Q: The target is a YCII-related domain-containing protein from Aeromicrobium endophyticum: MSLFMVQYAYSVGGEERQYVRPKHAGYLASLEESGALVLSGPYADGMGAVFLYRAVDREACESLVRADPFWQGGFVDEWSVREFLVGFGLPDETDRVVVPEGFVFEYPET
The starting binder is a nanobody: QVQLQESGGGLVQAGGSLRLSCAASGTLSGIDLMGWYRQAPGKEREFVATIDSSGITLYADSVKGRFTISRDNAKNTVYLQMNSLKPEDTAVYYCAVRKSSPGDIRKVTSYWGQGTQVTVSS

The two are predicted to dock like this:
């Protein structure tokens, strides 16, 4: 098993994503439960998101990305998949993952 | 680099059916997603249905069970079969295709059709 950092840049506007957001959240929740998703969250500017996937290889990680309702709905203008090697600070259930004050996980900012 | 030709829109009574077609031409390598979106007057554009290069589909909840997206790879054409049409399906329907560039960082280029009107009378 390897870790892969995936990043999205969303299409401008974001209103089109609203119809798919519940499916996207449900998909991510299922992956978190299975251990395939280590963490995710939107950037503070609301224009992108980060996902840390656990997968056997790059091809398996890409399959997880392509099955994401946000990717399937055509709302992603740029995406990247890069193998990630943990040097420091592996996240767990604690607050070790640092986000800007007032930021909300898994959804566009308020 | 990609041209899209939509057809199949029109006027139909509620409960009727229409089949939309979108033929893609030009430089077609790298297309990894095709789909349909719609916009009614005074409303935001709405996701309807998509199909990727592997045949995986996604539908908006409002059309699931009534609409079917399909692709003919030999003709580079995507179809939307619309059954059990309702007045709320009235909109301009847009075909879109997307390409991802190769590599670790993938830029997506989107191409849009000009739209075809679907009007469902009650």
How does it sit?

A: Every structure and outcome here is computed, not measured. Numbering is sequential along each chain, not by an antibody scheme. The binder's CDR3 pairs backbone to backbone with the target strand around Asp77 and Trp79. CDR1 and CDR2 gather around the target's helical Gln72, while framework residues reach its Glu16, Val20 and Lys23. Each step alters the reference, the best design so far.

Q: Does D52S+D104Y tighten or loosen the modelled complex?

A: Neither, so the reference stays. In CDR2, Ser52 gives up the aspartate's hydrogen bond to target Gln72. In CDR3, Tyr104 trades a salt bridge with target Arg58 for packing against it. Both polar links appear dispensable.

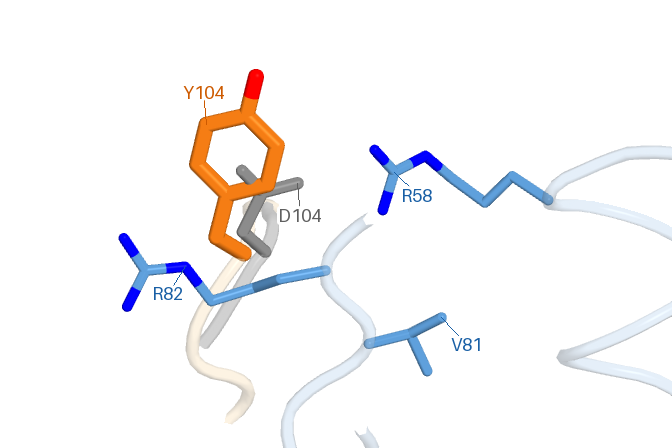
D104Y beside target Arg58, Val81 and Arg82, with the old side chain gray, the new one orange and target residues blue. Here and below, any dashes link polar atoms that lie close in one sampled model; the text follows the consensus of the predictions, so the two can differ.

Q: Suppose D32F+L33N were introduced. What would happen to binding?

A: It is predicted to weaken sharply, and no reliable pose emerges. These CDR1 substitutions remove the acid paired with target Arg66 and the leucine resting against target Gln72. Either loss could be responsible.

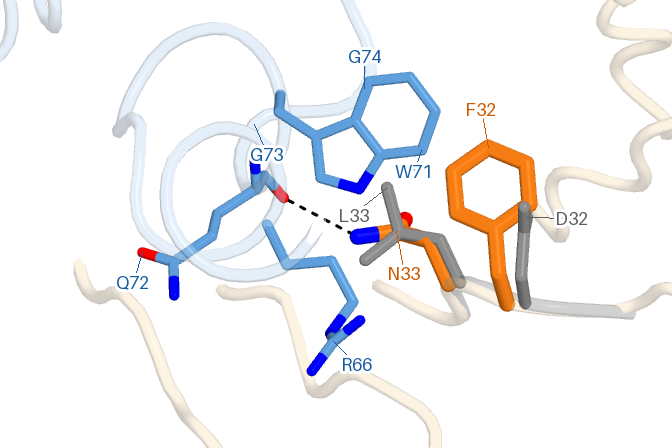
D32F+L33N near target Arg66, Trp71 and Gln72.

Q: Is L33I+R98I+D104E a gain or a loss?

A: A large predicted loss. Ile33 still meets target Gln72, but Glu104 only grazes the target. In CDR3, Ile98 cannot reproduce the arginine's salt bridge to target Asp77 or its hydrogen bonds to the Gly74 and Val76 backbone, making it a plausible culprit.

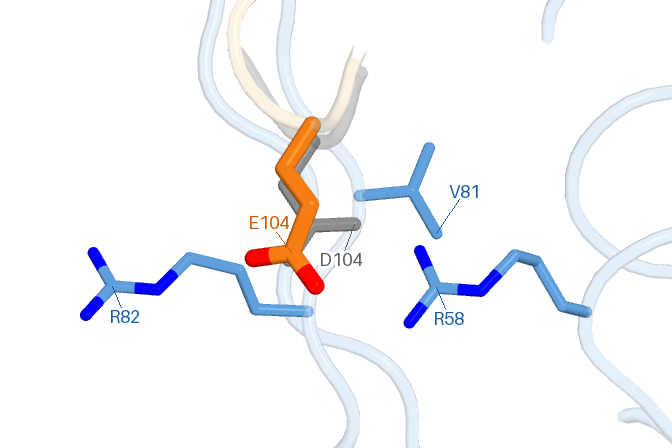
D104E beside target Arg58, Val81 and Arg82.

Q: True or false: D32E+R98K would boost predicted affinity.

A: True, predicted affinity rises, and this becomes the reference. Both charges are preserved. Glu32 keeps the contacts with target Arg66 and Trp71, while Lys98 bonds to the target's Gly74 backbone but loses the links to Val76 and Asp77. The contacts do not explain the gain.

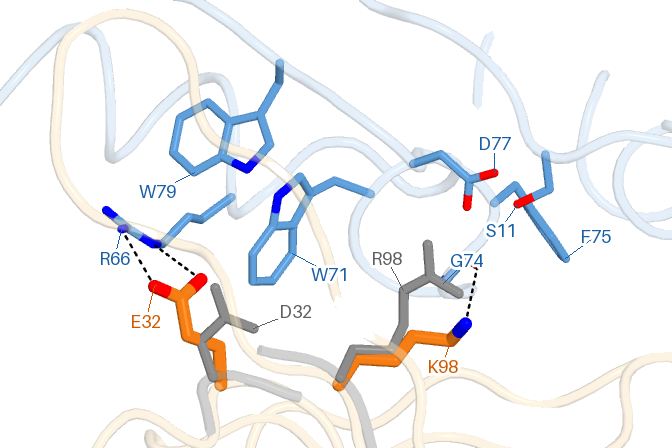
D32E+R98K with target Arg66, Trp71, Gly74 and Asp77.

Q: Would D104E+R106M be preferred over the reference?

A: No, neither is predicted to bind better. Glu104 moves its salt bridge from target Arg58 to Arg82. Met106, in CDR3, keeps its backbone bond and packing with target Trp79. It sheds both an attraction to target Glu62 and a repulsion from Arg66, which may cancel.

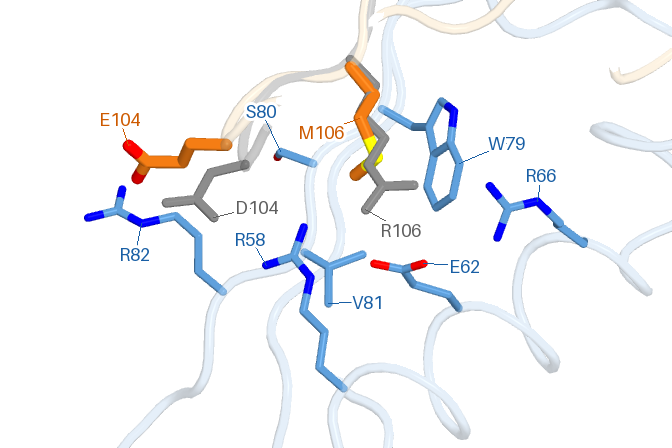
D104E+R106M with target Arg58, Glu62, Trp79 and Arg82.

Q: Is T50Y+D52L+I56L worth synthesizing, judging by predicted affinity?

A: No, it is expected to bind far worse, with no trustworthy pose. All three CDR2 positions touch target Gln72 in the reference. A tyrosine may be too bulky where Thr50 bonds to the target backbone, though its effect is not isolated.

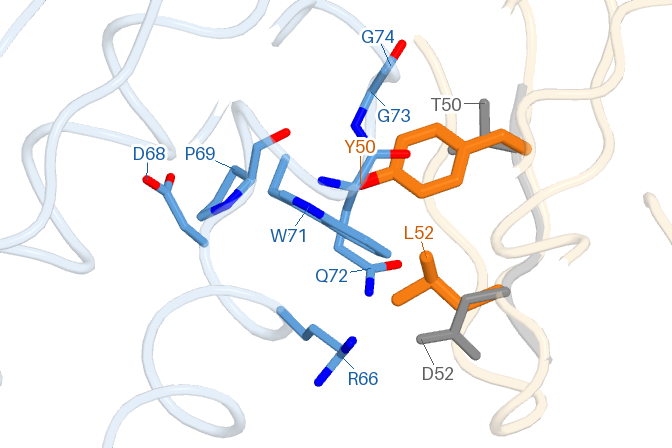
T50Y+D52L laid onto the reference's pose, near target Trp71, Gln72 and Gly73.

Q: What does R106I+V108M do to the modelled complex?

A: It tightens the modelled complex, and becomes the reference. Ile106 holds target Trp79 without putting a positive charge near Arg66. Further along CDR3, Met108 keeps the valine's contacts with target Val76 and Asp77 and also reaches Trp71 and Trp79. Better coverage of this hydrophobic patch plausibly outweighs the lost salt bridges to target Glu62 and Arg58.

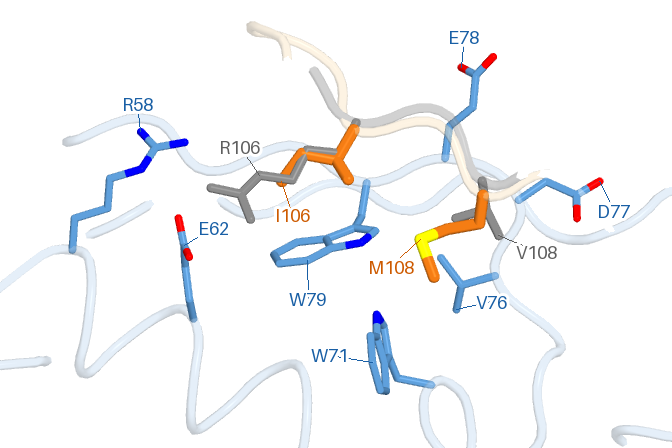
R106I+V108M with target Trp71, Val76, Asp77 and Trp79.

Q: What would happen to binding with I56R+Y59E?

A: Little change is predicted, so neither is kept. In CDR2, Arg56 retains contact with target Gln72, reaches Ala67 and hydrogen-bonds to the Arg66 backbone. Glu59, like the tyrosine, only brushes target Lys23. Extra contacts need not bring a gain.

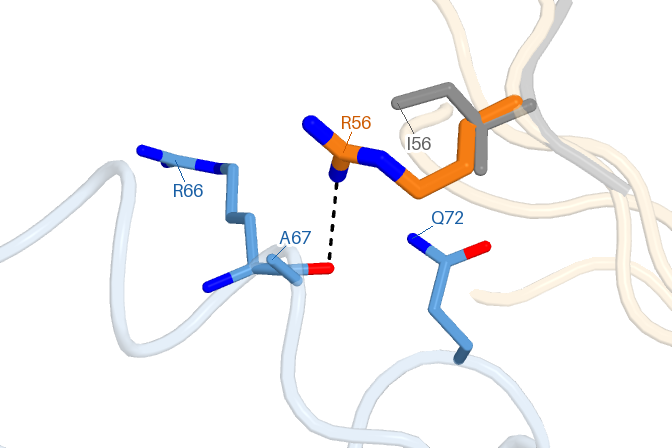
I56R beside target Arg66, Ala67 and Gln72.

Q: Is K107P+M108Y+S110A a gain or a loss?

A: A heavy loss, as modelled. Tyr108 hydrogen-bonds to target Trp71, and Ala110 gives up only a faint contact with Asp77. Pro107 loses the lysine's packing against target Glu78, and its rigid ring may distort CDR3's paired strand.

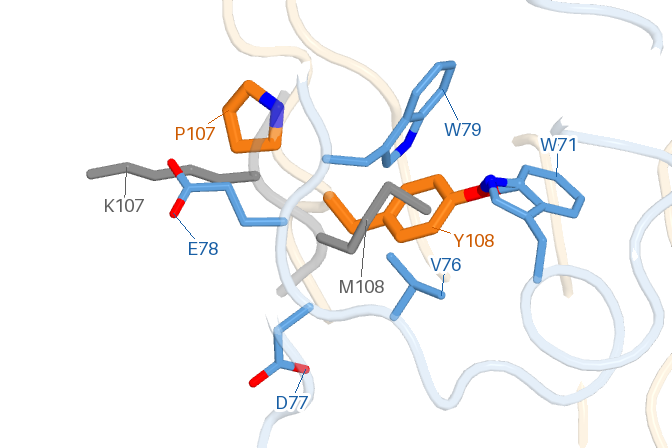
K107P+M108Y with target Trp71, Asp77, Glu78 and Trp79.

Q: True or false: I106G+K107V would raise computed affinity.

A: False, predicted affinity falls. Gly106 keeps the backbone bond to target Trp79 but has no side chain to cover it. Val107 leaves target Glu78, and binder Met108 slips off Trp71 and Val76. Backbone pairing alone seems insufficient.

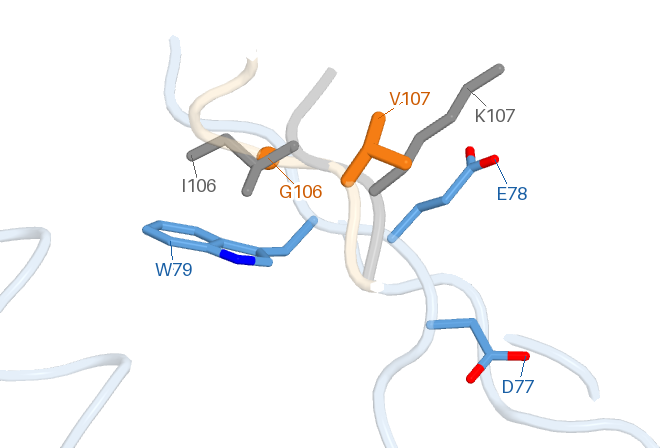
I106G+K107V along target Asp77, Glu78 and Trp79.

Q: Would D52Y+K107F+S110W be preferred over the reference?

A: No, the reference is expected to bind far better, and the variant cannot be placed with confidence. Aromatics replace polar residues facing target Gln72, Glu78 and Asp77. Their bulk may not suit these polar spots.

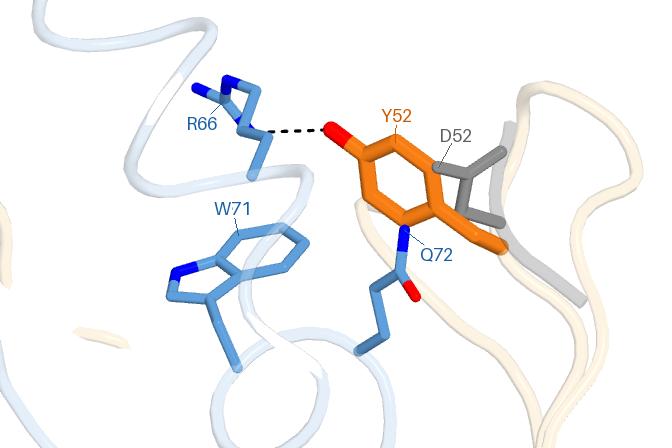
D52Y near target Arg66, Trp71 and Gln72.

Q: Is L33F+I106L worth making?

A: No, predicted binding is far worse, without a dependable pose. Position 106 accepts several side chains against target Trp79, so crowding of target Gln72 by Phe33 is the likelier cause, though unproven.

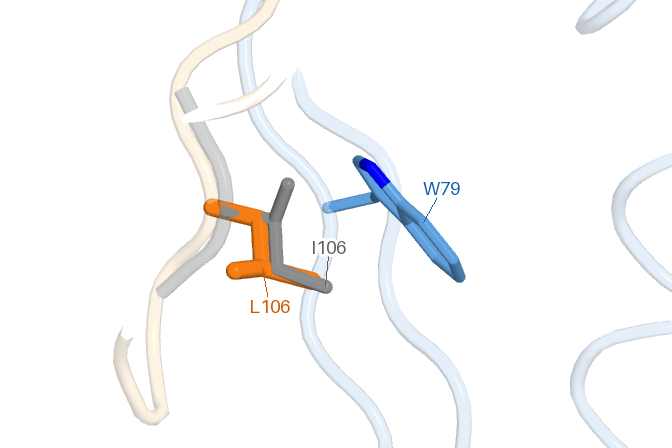
I106L beside target Trp79.

Q: Does E32I+I105M tighten or loosen the modelled complex?

A: It loosens the modelled complex greatly. Ile32 still touches target Trp71 but cannot form the salt bridge with Arg66. In CDR3, Met105 shifts from target Glu78 to Ser80. This second setback after removing the acid at 32 suggests that its charge matters.

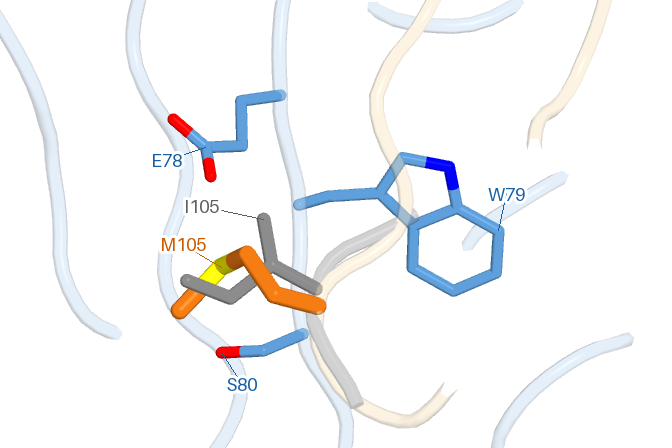
I105M along target Glu78, Trp79 and Ser80.

Q: Suppose I105Y+I106Y were introduced. How would binding respond?

A: It is expected to weaken. Tyr105 hydrogen-bonds to target Glu78 and Tyr106 to target Glu62, yet binder Met108 loses touch with Val76. The rings may disturb the strand's fit by more than the new bonds repay.

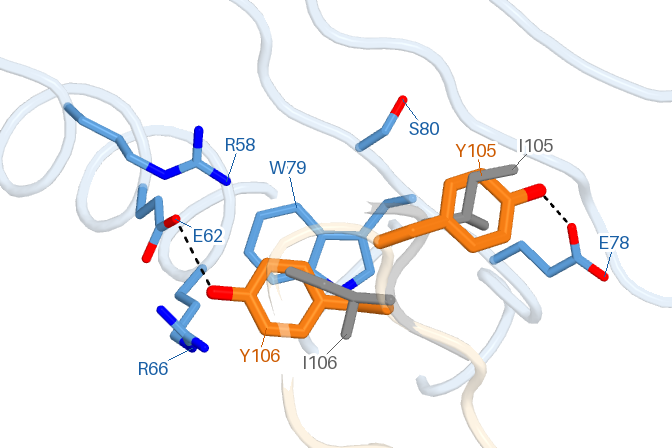
I105Y+I106Y with target Glu62, Glu78, Trp79 and Ser80.

Q: Is D52S+I106V a gain or a loss?

A: A wash in the predictions, so the reference stands. Ser52 again drops the hydrogen bond to target Gln72 with no evident cost. Val106 preserves both backbone bond and packing with target Trp79, so a smaller branched side chain appears sufficient.

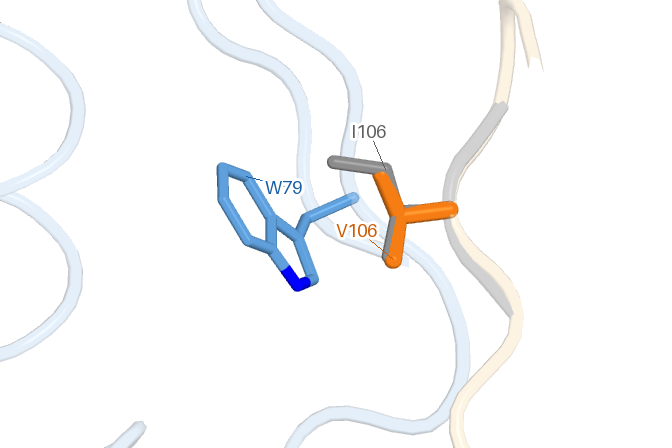
I106V beside target Trp79.

Q: True or false: T50P+D52N would boost modelled affinity.

A: False, predicted affinity drops steeply. Both residues still touch target Gln72, but neither hydrogen-bonds to it, and the framework's salt bridge to target Glu16 disappears. Since serine is tolerated at 52, suspicion falls on proline, which lacks the threonine's hydroxyl and may distort its strand.

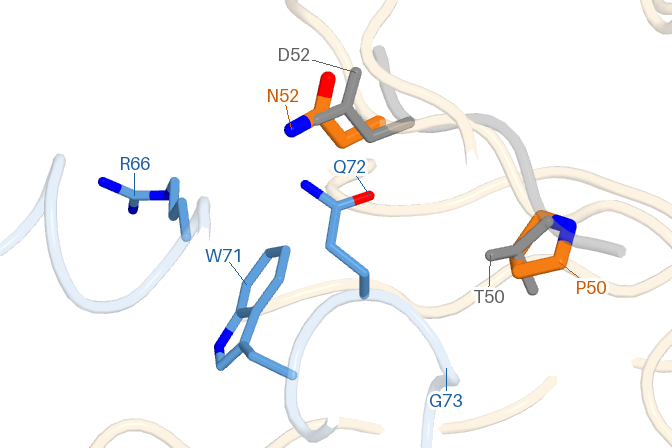
T50P+D52N near target Trp71, Gln72 and Gly73.

Q: Would K98E+M108W be favored over the reference?

A: No, it is predicted to bind far worse, and no convincing pose is found. Glu98 would put a negative charge where the lysine now pairs with target Asp77. Trp108 may also overfill the methionine's place by target Trp71 and Trp79.

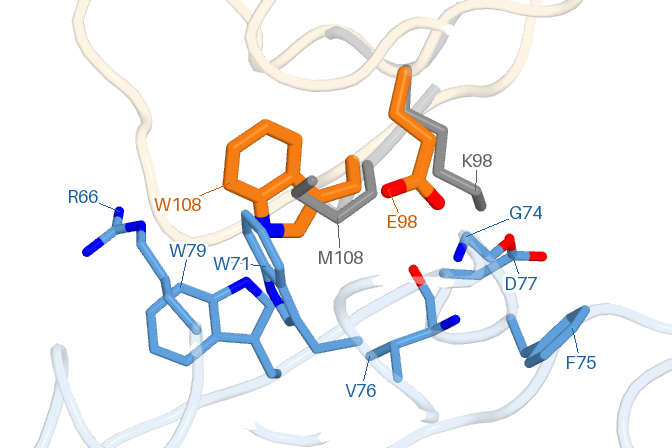
K98E+M108W laid onto the reference's pose, near target Trp71, Asp77 and Trp79.

Q: Is I56R+Y59E+D104R worth synthesizing?

A: Yes, it is predicted to bind better, and it becomes the reference. Arg56 again bonds to the target's Arg66 backbone, and Glu59 stays peripheral. That pair alone changes little, so D104R makes the difference in this setting. The contacts do not show why, since Arg104 only skims target Trp79 and Ser80.

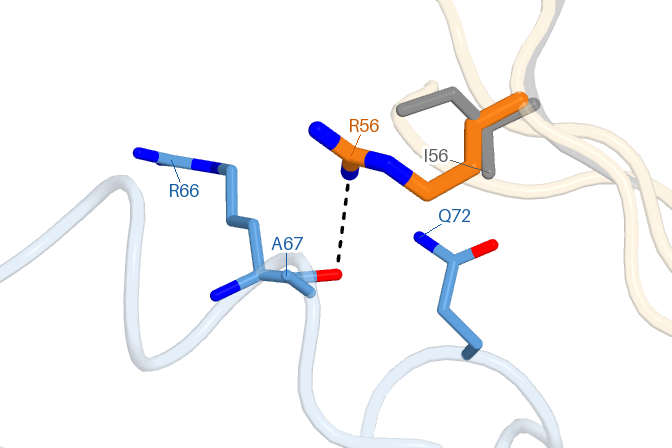
I56R with target Arg66, Ala67 and Gln72.

Q: Which design is best overall?

A: This last one, carrying D32E+I56R+Y59E+R98K+D104R+R106I+V108M. It has a confidently modelled interface and is predicted to bind far better than the start.
Its sequence is: QVQLQESGGGLVQAGGSLRLSCAASGTLSGIELMGWYRQAPGKEREFVATIDSSGRTLEADSVKGRFTISRDNAKNTVYLQMNSLKPEDTAVYYCAVKKSSPGRIIKMTSYWGQGTQVTVSS

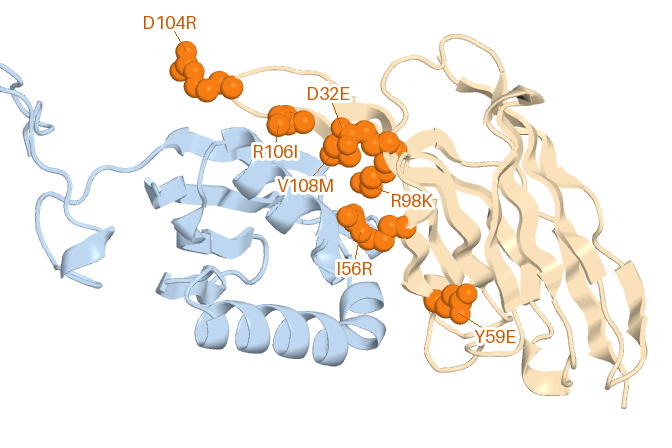
The final complex, with the target pale blue, the binder pale orange and side chains that differ from the start as orange spheres.

Q: What does this target want from a binder?

A: The predictions favor a CDR3 that pairs with the target's Asp77 to Trp79 strand, with moderate hydrophobic side chains such as Ile106 and Met108 covering target Trp79, Trp71 and Val76. Binder Ile105 and Lys107 lie against target Glu78. The models also favor an acid at binder position 32, facing target Arg66, and a base at 98, facing Asp77.

Around target Gln72, Leu33 and Thr50 are best kept, while 52 accepts serine and 56 arginine. The binder's Tyr37, Arg45, Phe47 and Asp61 supply framework contacts, untested by substitution. Position 104 is permissive, with arginine favored alongside Arg56 and Glu59.

Because substitutions come in groups, individual blame remains an inference. Still, the predictions disfavor removing the charges at 32 or 98, proline at 50 or 107, glycine at 106, and aromatic bulk around target Gln72 or at binder positions 105 to 108.